# Swaps in a nanobody designed against Rru_A2144

The target was the UPF0386 protein Rru_A2144 from Rhodospirillum rubrum.

Target sequence: MTISRTEQRVLHVLALGGRILHERGEGPKITTITCVTRDGLILADCDLAVFSRLRRRRLIESRAGGPYRLSPLGRAMVRPQSDNQGHITC

Starting nanobody, numbered sequentially along the chain: EVQLVESGGGVVQPGGSLRLSCAASGFTGTFDFSAWYRQAAGIERELIASILSRGTRYYVDSVKGRFTISRDNSENTMYLQMNSLRAEDTGLYYCARGVRGPTIIQYWGQGTLVTVSS

Computed backbone of the complex, before any changes:
């Protein structure tokens, strides 16, 4: 799976506690997104096209319509090596 | 020049309530992104609540059900109602507001201190 530099930066921001906020317009589609770092900066590189690609590839997910965060797959993609994986979750 | 000024911080007992305000001056449009952040001593600042241009609200789990973000576009003011306050809510609370255009412009307040102590 090939990930662009911009996509990697977005995933890294999310791994550090950032979130992608979203709104729908008049229809069912998400028309506006705002990627914020944990400490409050807006990551301008994360536009709607980048967001849509990350979502389509299931690297980010939303719970109950809330802000987008890394999926388990997305978290695995940002780790530098496989031996740095976290412990078993429950 | 655009300035955001927070107010409403103070000392309150656990279980108490505070209402924070964030008034904007020097700006006549509307903000596309509005949020409250908090910073406890020794910890990085964190997003706790946001309201987007069409009114969609988001909260982190630790404040959901206790805090309510709102705004009054006619007065260019944003609010954070904080109920059922806990000691861990102690910190410096910042408002942030942003405008989308050819570039994104984001403004910050100076912060207002909230202390929850018995």
């Amino acid at each position: 799976m090939t990930i662009s530099r911009t996509e990697q930066r977005v995933l890294h921001v999310l791994a550090l506690g950032g979130r992608i906020l979203h709104e729908r317009g008049e229809g069912p589609k998400i028309t506006t997104i705002t990627c914020v770092t944990r400490d409050g900066l807006i990551l301008a590189d994360c536009d709607l096209a980048v967001f849509s690609r990350l979502r389509r590839r299931r690297l980010i997910e939303s719970r109950a319509g809330g802000p987008y965060r890394l999926s388990p797959l997305g978290r695995a993609m940002v780790r530098p090596q496989s031996d740095n994986q976290g412990h078993i979750t429950c | 020049e655009v300035q955001l000024v927070e107010s409403g911080g103070g000392v309150v007992q656990p279980g108490g309530s505070l209402r924070l305000s964030c008034a904007a001056s020097g700006f006549t449009g509307t903000f596309d992104f509005s949020a409250w952040y908090r910073q406890a001593a020794g910890i990085e600042r964190e997003l706790i609540a946001s309201i987007l241009s069409r009114g969609t609200r988001y909260y982190v789990d630790s404040v959901k059900g206790r805090f309510t973000i709102s705004r009054d576009n006619s007065e260019n003011t944003m609010y954070l109602q904080m109920n059922s306050l806990r000691a861990e809510d102690t910190g410096l609370y910042y408002c942030a507001r942003g405008v989308r255009g050819p570039t994104i412009i984001q403004y910050w307040g100076q912060g207002t201190l909230v202390t929850v102590s018995s």

All structures and effects on binding were computed predictions, not measurements.

## Trial 1: S53R

The binder's S53, in CDR2, hydrogen-bonded to target E23 through both backbone and side chain. Once S53R was made, the binder was predicted to grip about as tightly as the running best, so the swap was not kept. Arginine retained only the backbone bond and formed no salt bridge with E23, which suggested that the serine hydroxyl was dispensable.

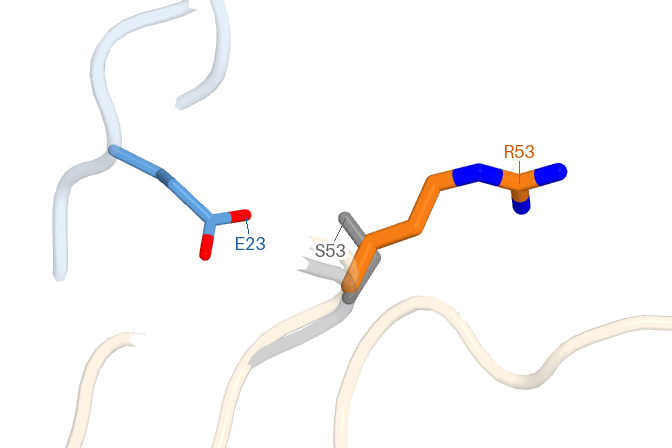
S53R beside target E23, with the old side chain in gray, the new one in orange and target residues in blue. The close-ups each come from a single predicted structure, whose polar contacts are dashed; some don't hold up in repeat predictions, and the text doesn't count them.

## Trial 2: F33L+L52F

The binder's F33, in CDR1, rested on target strand residues L21, T34 and V36, while its L52 lay against target L21, H22 and E23. The predicted outcome for binding was a steep decline, and the starting design stayed. The variant could not be placed reliably on the target, leaving no contacts to explain the loss or assign it to either swap.

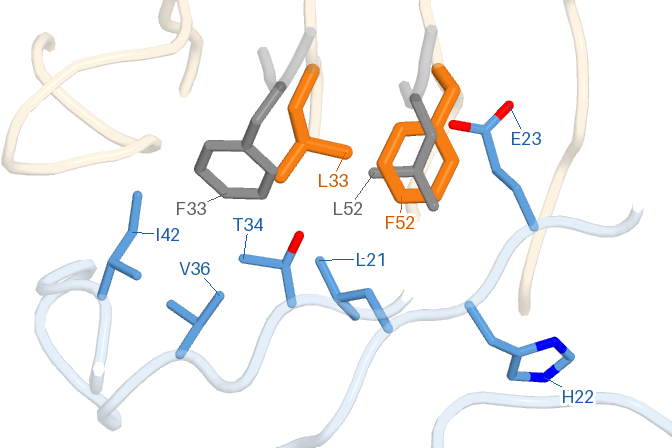
F33L+L52F with target L21, H22, E23, T34 and V36.

## Trial 3: F33L+L52F+S53R

The same pair of swaps around target L21 was combined with replacement of the serine bonded to target E23. Modelled binding was greatly diminished, and all three were dropped. Again no dependable pose emerged, so arginine at binder position 53 did not rescue the pair in this background.

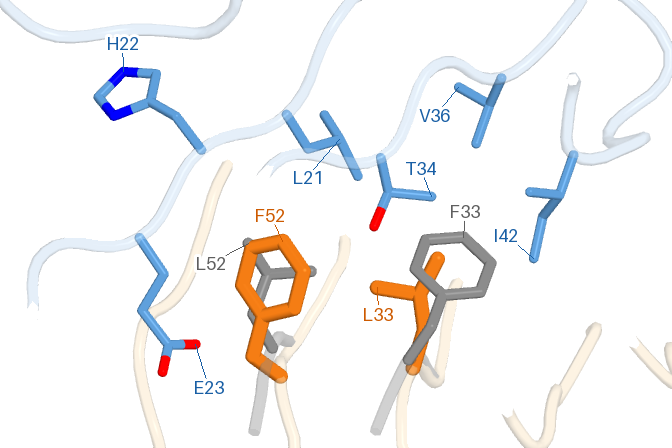
The F33L and L52F swaps among target L21, H22, E23, T34 and V36.

## Trial 4: L52F+R100H+I105T

Binder L52 touched target L21, H22 and E23. In CDR3, R100 hydrogen-bonded to target T34 and the I33 backbone, while binder I105 had no lasting contact. Together the swaps raised predicted affinity, and this design became the running best.

F52 kept the leucine's contacts and also reached target T32 and T34, plausibly because its ring spanned neighbouring strands. H100 bonded only to T34, T105 stayed out of the interface, and binder S53 lost its bonds to E23. This trial alone could not divide the credit.

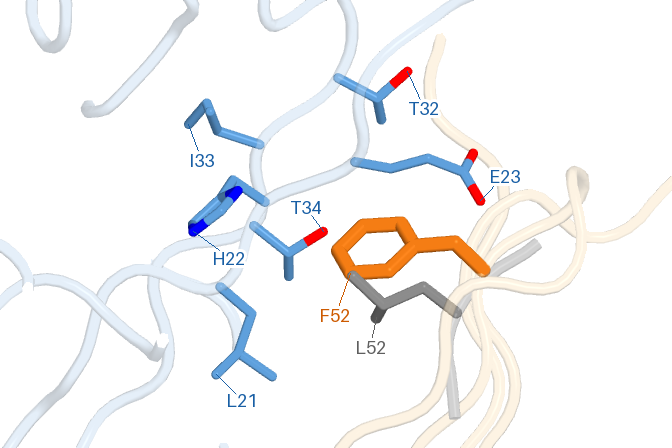
L52F with target L21, H22, E23, T32, I33 and T34.

## Trial 5: G55R+I104Y

The backbone of binder G55 bonded to target E23, and binder I104 sat against target I42 and A44. Computed against the running best, the pair was strongly negative for binding and was discarded. No trustworthy pose was found. Losing glycine's backbone freedom or crowding I42 with a ring might have been responsible, but neither swap was tried alone.

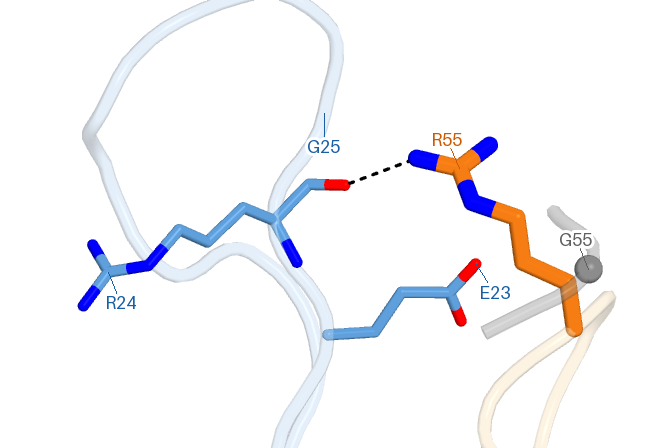
G55R near target E23, R24 and G25.

## Trial 6: H100R

Binder H100, hydrogen-bonded to target T34, was returned to arginine. With this swap, the binder was expected to hold the target more loosely than the running best, so histidine stayed.

Arginine bonded to T34 and regained the target I33 backbone. Elsewhere, however, binder E44 lost a salt bridge with target R38, and binder R45 and Q106 lost bonds to the target backbone at D39 and G40. The compact histidine probably let the binder sit better against that loop.

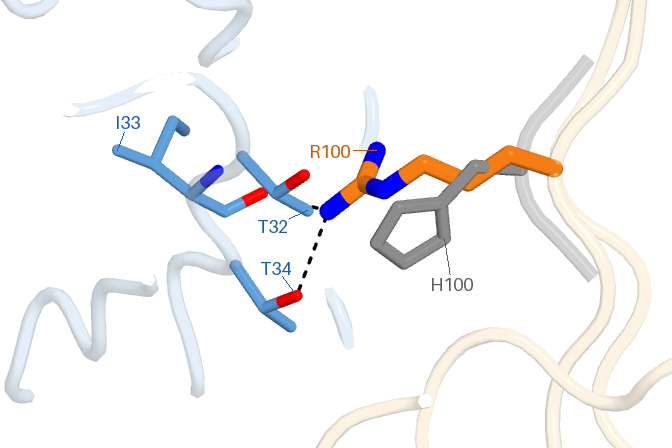
H100R beside target T32, I33 and T34.

## Trial 7: F33L+Q106L

Binder F33 covered target L21, T34 and V36, while binder Q106 leaned on target I42 and bonded to the backbones of G40 and I42. The change brought a large decline in predicted binding and was not kept. The pose was too uncertain to interpret, although a leucine side chain could not have supplied the glutamine's hydrogen bonds.

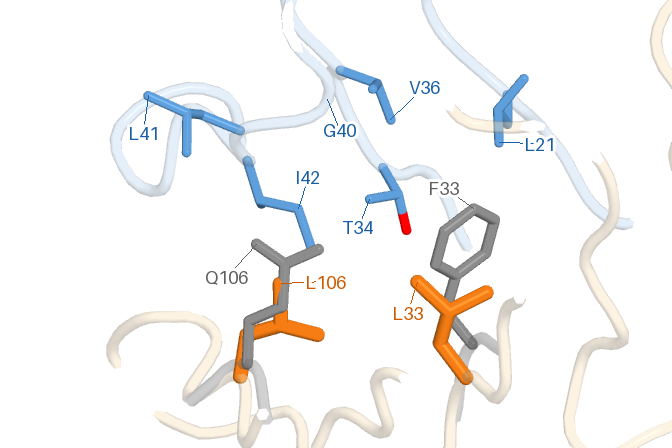
F33L+Q106L with target L21, T34, V36, G40 and I42.

## Trial 8: F52L+H100R+I104V

Binder F52 spanned target L21 to E23 plus T32 and T34; binder H100 bonded to T34, and binder I104 touched target I42 and A44. Modelled binding was probably diminished, and the running best stood.

L52 no longer reached T32 or T34, R100 bonded only to the target I33 backbone, and V104 kept the isoleucine's partners. Any loss could have come from arginine, as in trial 6, so the value of the ring at 52 remained unsettled.

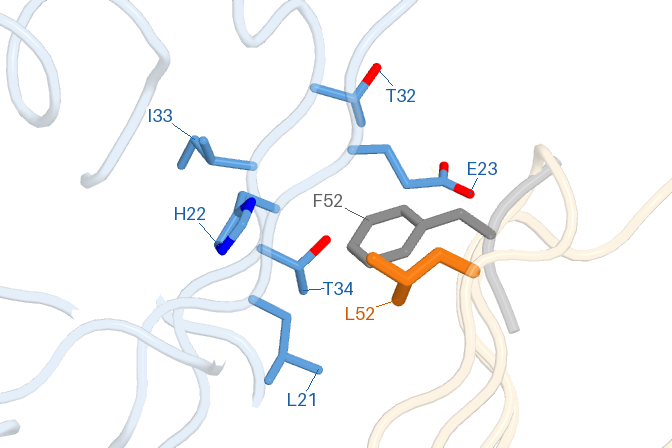
F52L with target L21, H22, E23, T32 and T34.

## Trial 9: F52N+Y58S

Binder F52 lay across the target strands carrying L21 and T34. Binder Y58 touched target L21, H22, G66 and P67 and hydrogen-bonded to the backbone and side chain of H22. The swaps sharply lowered predicted affinity and were dropped. No reliable placement resulted; trading both rings for small polar groups presumably removed too much packing surface.

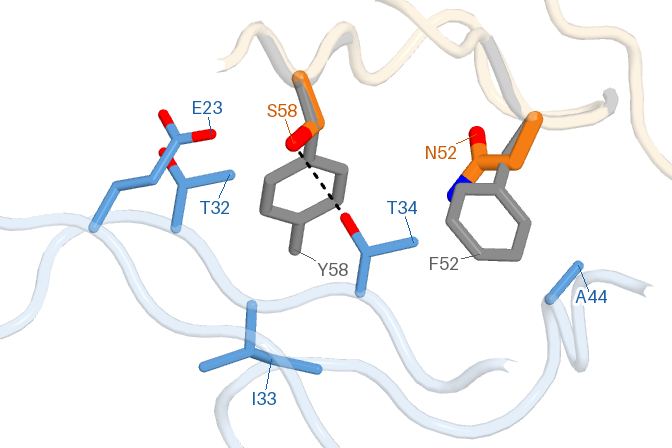
F52N+Y58S with target E23, T32, I33, T34 and A44, the old binder laid onto the new pose.

## Trial 10: F33Y+F52N

The binder's F33 and F52 both touched target L21 and T34. One gained a hydroxyl and the other became a small amide. Relative to the running best, the computed result was heavily negative, and neither was retained. The binding geometry was unresolved. Added polarity near L21 was a possible cause, but F52N was never tested separately.

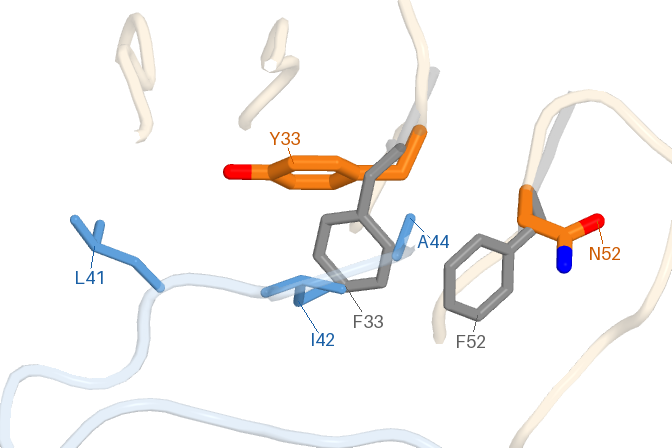
F33Y+F52N with target L41, I42 and A44, the old binder superimposed on the new pose.

## Trial 11: H100R+I104L+Q106L

In CDR3, H100 bonded to target T34, I104 met target I42 and A44, and Q106 bonded to the target backbone at G40 and I42. Once these were swapped, the predicted grip was far looser, and the running best was unchanged.

R100 bonded to target I33 and T34, and L104 kept the same neighbours. L106 touched G40 and I42 without hydrogen bonds, and binder Y37 also lost its bond to G40. The drop exceeded that for H100R alone, perhaps because this stretch of target backbone was left without polar partners.

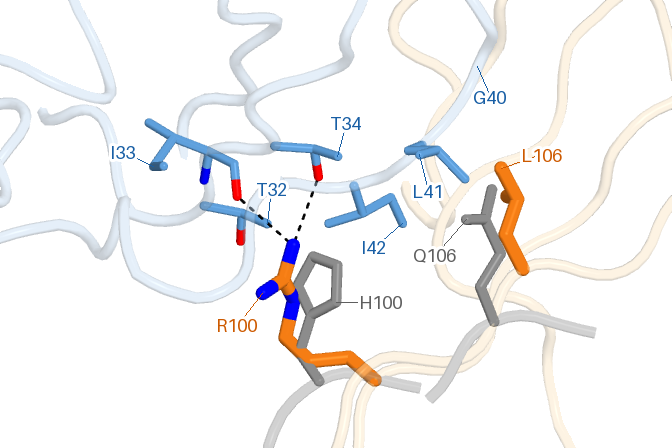
H100R and Q106L with target I33, T34, G40 and I42.

## Trial 12: F33H+S53N

Binder F33 rested on target L21, T34 and V36, whereas binder S53 by now only grazed target E23. The predicted outcome was a decline in binding, so both swaps were set aside. N53 made a backbone bond to E23, but H33 touched only T34, and binder H100 lost its bond there. A polar ring likely suited the hydrophobic L21 and V36 poorly.

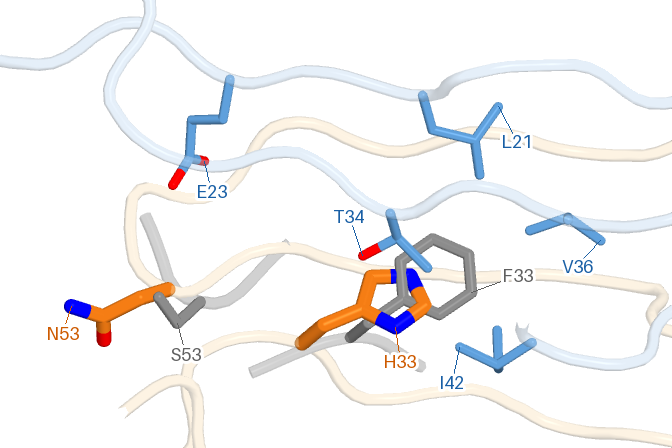
F33H+S53N with target L21, E23, T34 and V36.

## Trial 13: F33Q

Only the binder ring covering target L21, T34 and V36 was replaced. The mutant's modelled binding was diminished, and F33 stayed. Glutamine merely brushed T34, and binder F52 lost its contact with that residue. This single swap supported the inference that position 33 needed a nonpolar side chain able to reach L21.

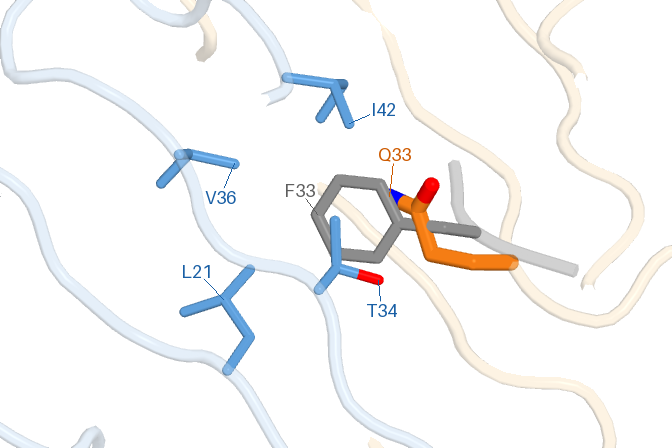
F33Q with target L21, T34, V36 and I42.

## Trial 14: F33L+S53R

Binder F33 sat on target L21, T34 and V36, and binder S53 made only glancing contact with target E23. These swaps raised predicted affinity and were carried into the new running best.

L33 held L21 and T34 but not V36, while R53 scarcely met E23. Binder L47 came against L21 as binder Y58 left it. Leucine apparently preserved the hydrophobic contact that histidine and glutamine had lost, though the contacts did not clearly explain the gain. This design differed from that of trial 3 only by H100 and T105, so the effect of the swaps seemed to depend on CDR3.

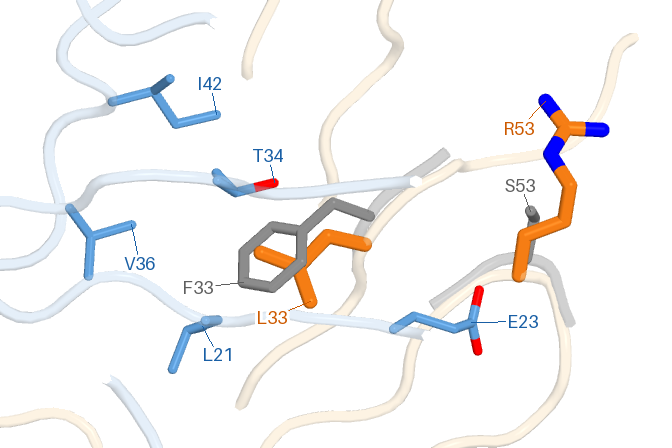
F33L+S53R with target L21, E23, T34 and V36.

## Trial 15: R54Y

Binder R54 bonded through its backbone to target E23, lay along E23 and G25, and formed a salt bridge with target E26. Computed against the running best, R54Y was strongly negative for binding and was rejected. Tyrosine kept all but the salt bridge, which pointed to a need for positive charge near this acidic loop. Binder R45 and Q106 also lost bonds to target D39 and G40, which may have contributed.

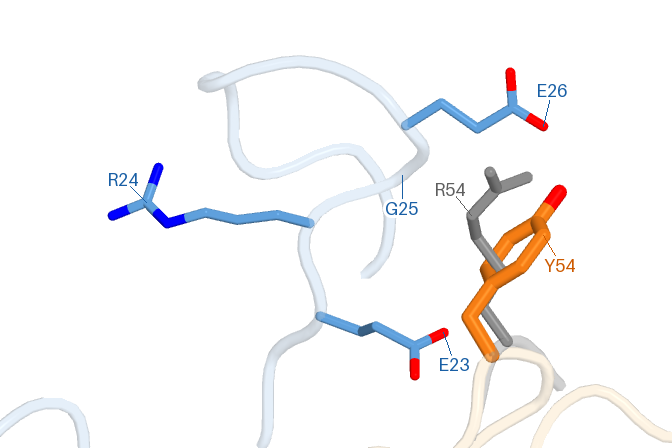
R54Y beside target E23, R24, G25 and E26.

## Trial 16: G98A

Binder G98, in CDR3, had no persistent target contact. Once G98A was made, the binder was predicted to grip more tightly than the running best, and the swap was kept. Alanine only brushed target I42, so it may have acted by steadying CDR3. Binder E44 came close to the like-charged target D39, as in several losing variants, so that approach alone did not appear to decide outcomes.

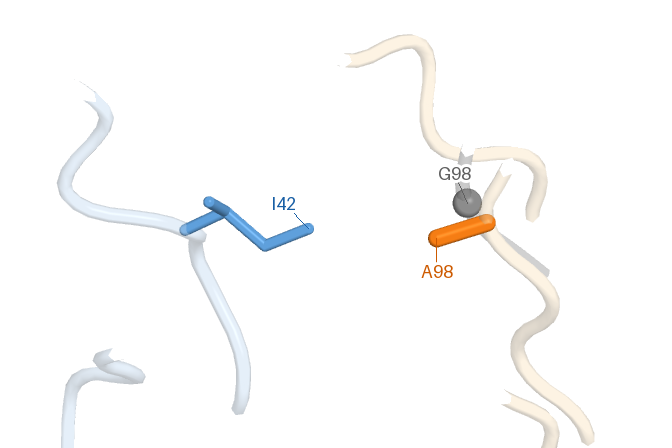
G98A near target I42.

## The resulting design

The best design carried F33L+L52F+S53R+G98A+R100H+I105T. It was predicted to bind far better than the start, with a confidently modelled interface.

Final sequence: EVQLVESGGGVVQPGGSLRLSCAASGFTGTFDLSAWYRQAAGIERELIASIFRRGTRYYVDSVKGRFTISRDNSENTMYLQMNSLRAEDTGLYYCARAVHGPTITQYWGQGTLVTVSS

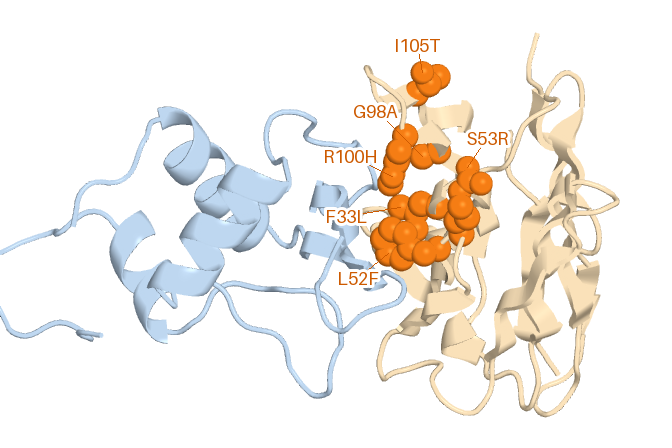
The whole final complex, with the target pale blue, the binder pale orange and side chains that differ from the start as orange spheres.

## What this target wanted from a binder

On the target strands around L21 and T34, the predictions favored hydrophobic side chains: phenylalanine at binder position 52 and phenylalanine or leucine at 33. Leucine succeeded only alongside R53, H100 and T105. At binder position 100, histidine bonded to T34 was preferred over arginine.

At the target's acidic E23 and E26, the favored designs used the backbone of binder R54, G55 and T56 to hold E23, with a positive side chain at 54. Along target D39 to I42, they kept binder R45 and Q106 as backbone partners, Y37, I104 and W108 for packing, and alanine at 98. Binder Y58 rested on target P67, and binder D61 paired with target R63.

The predictions argued against polar residues at binder position 33 and tyrosine at 54. Less certainly, because these came only in combinations, they disfavored small polar residues at 52 and 58, added bulk at 55 and 104, and leucine at 106.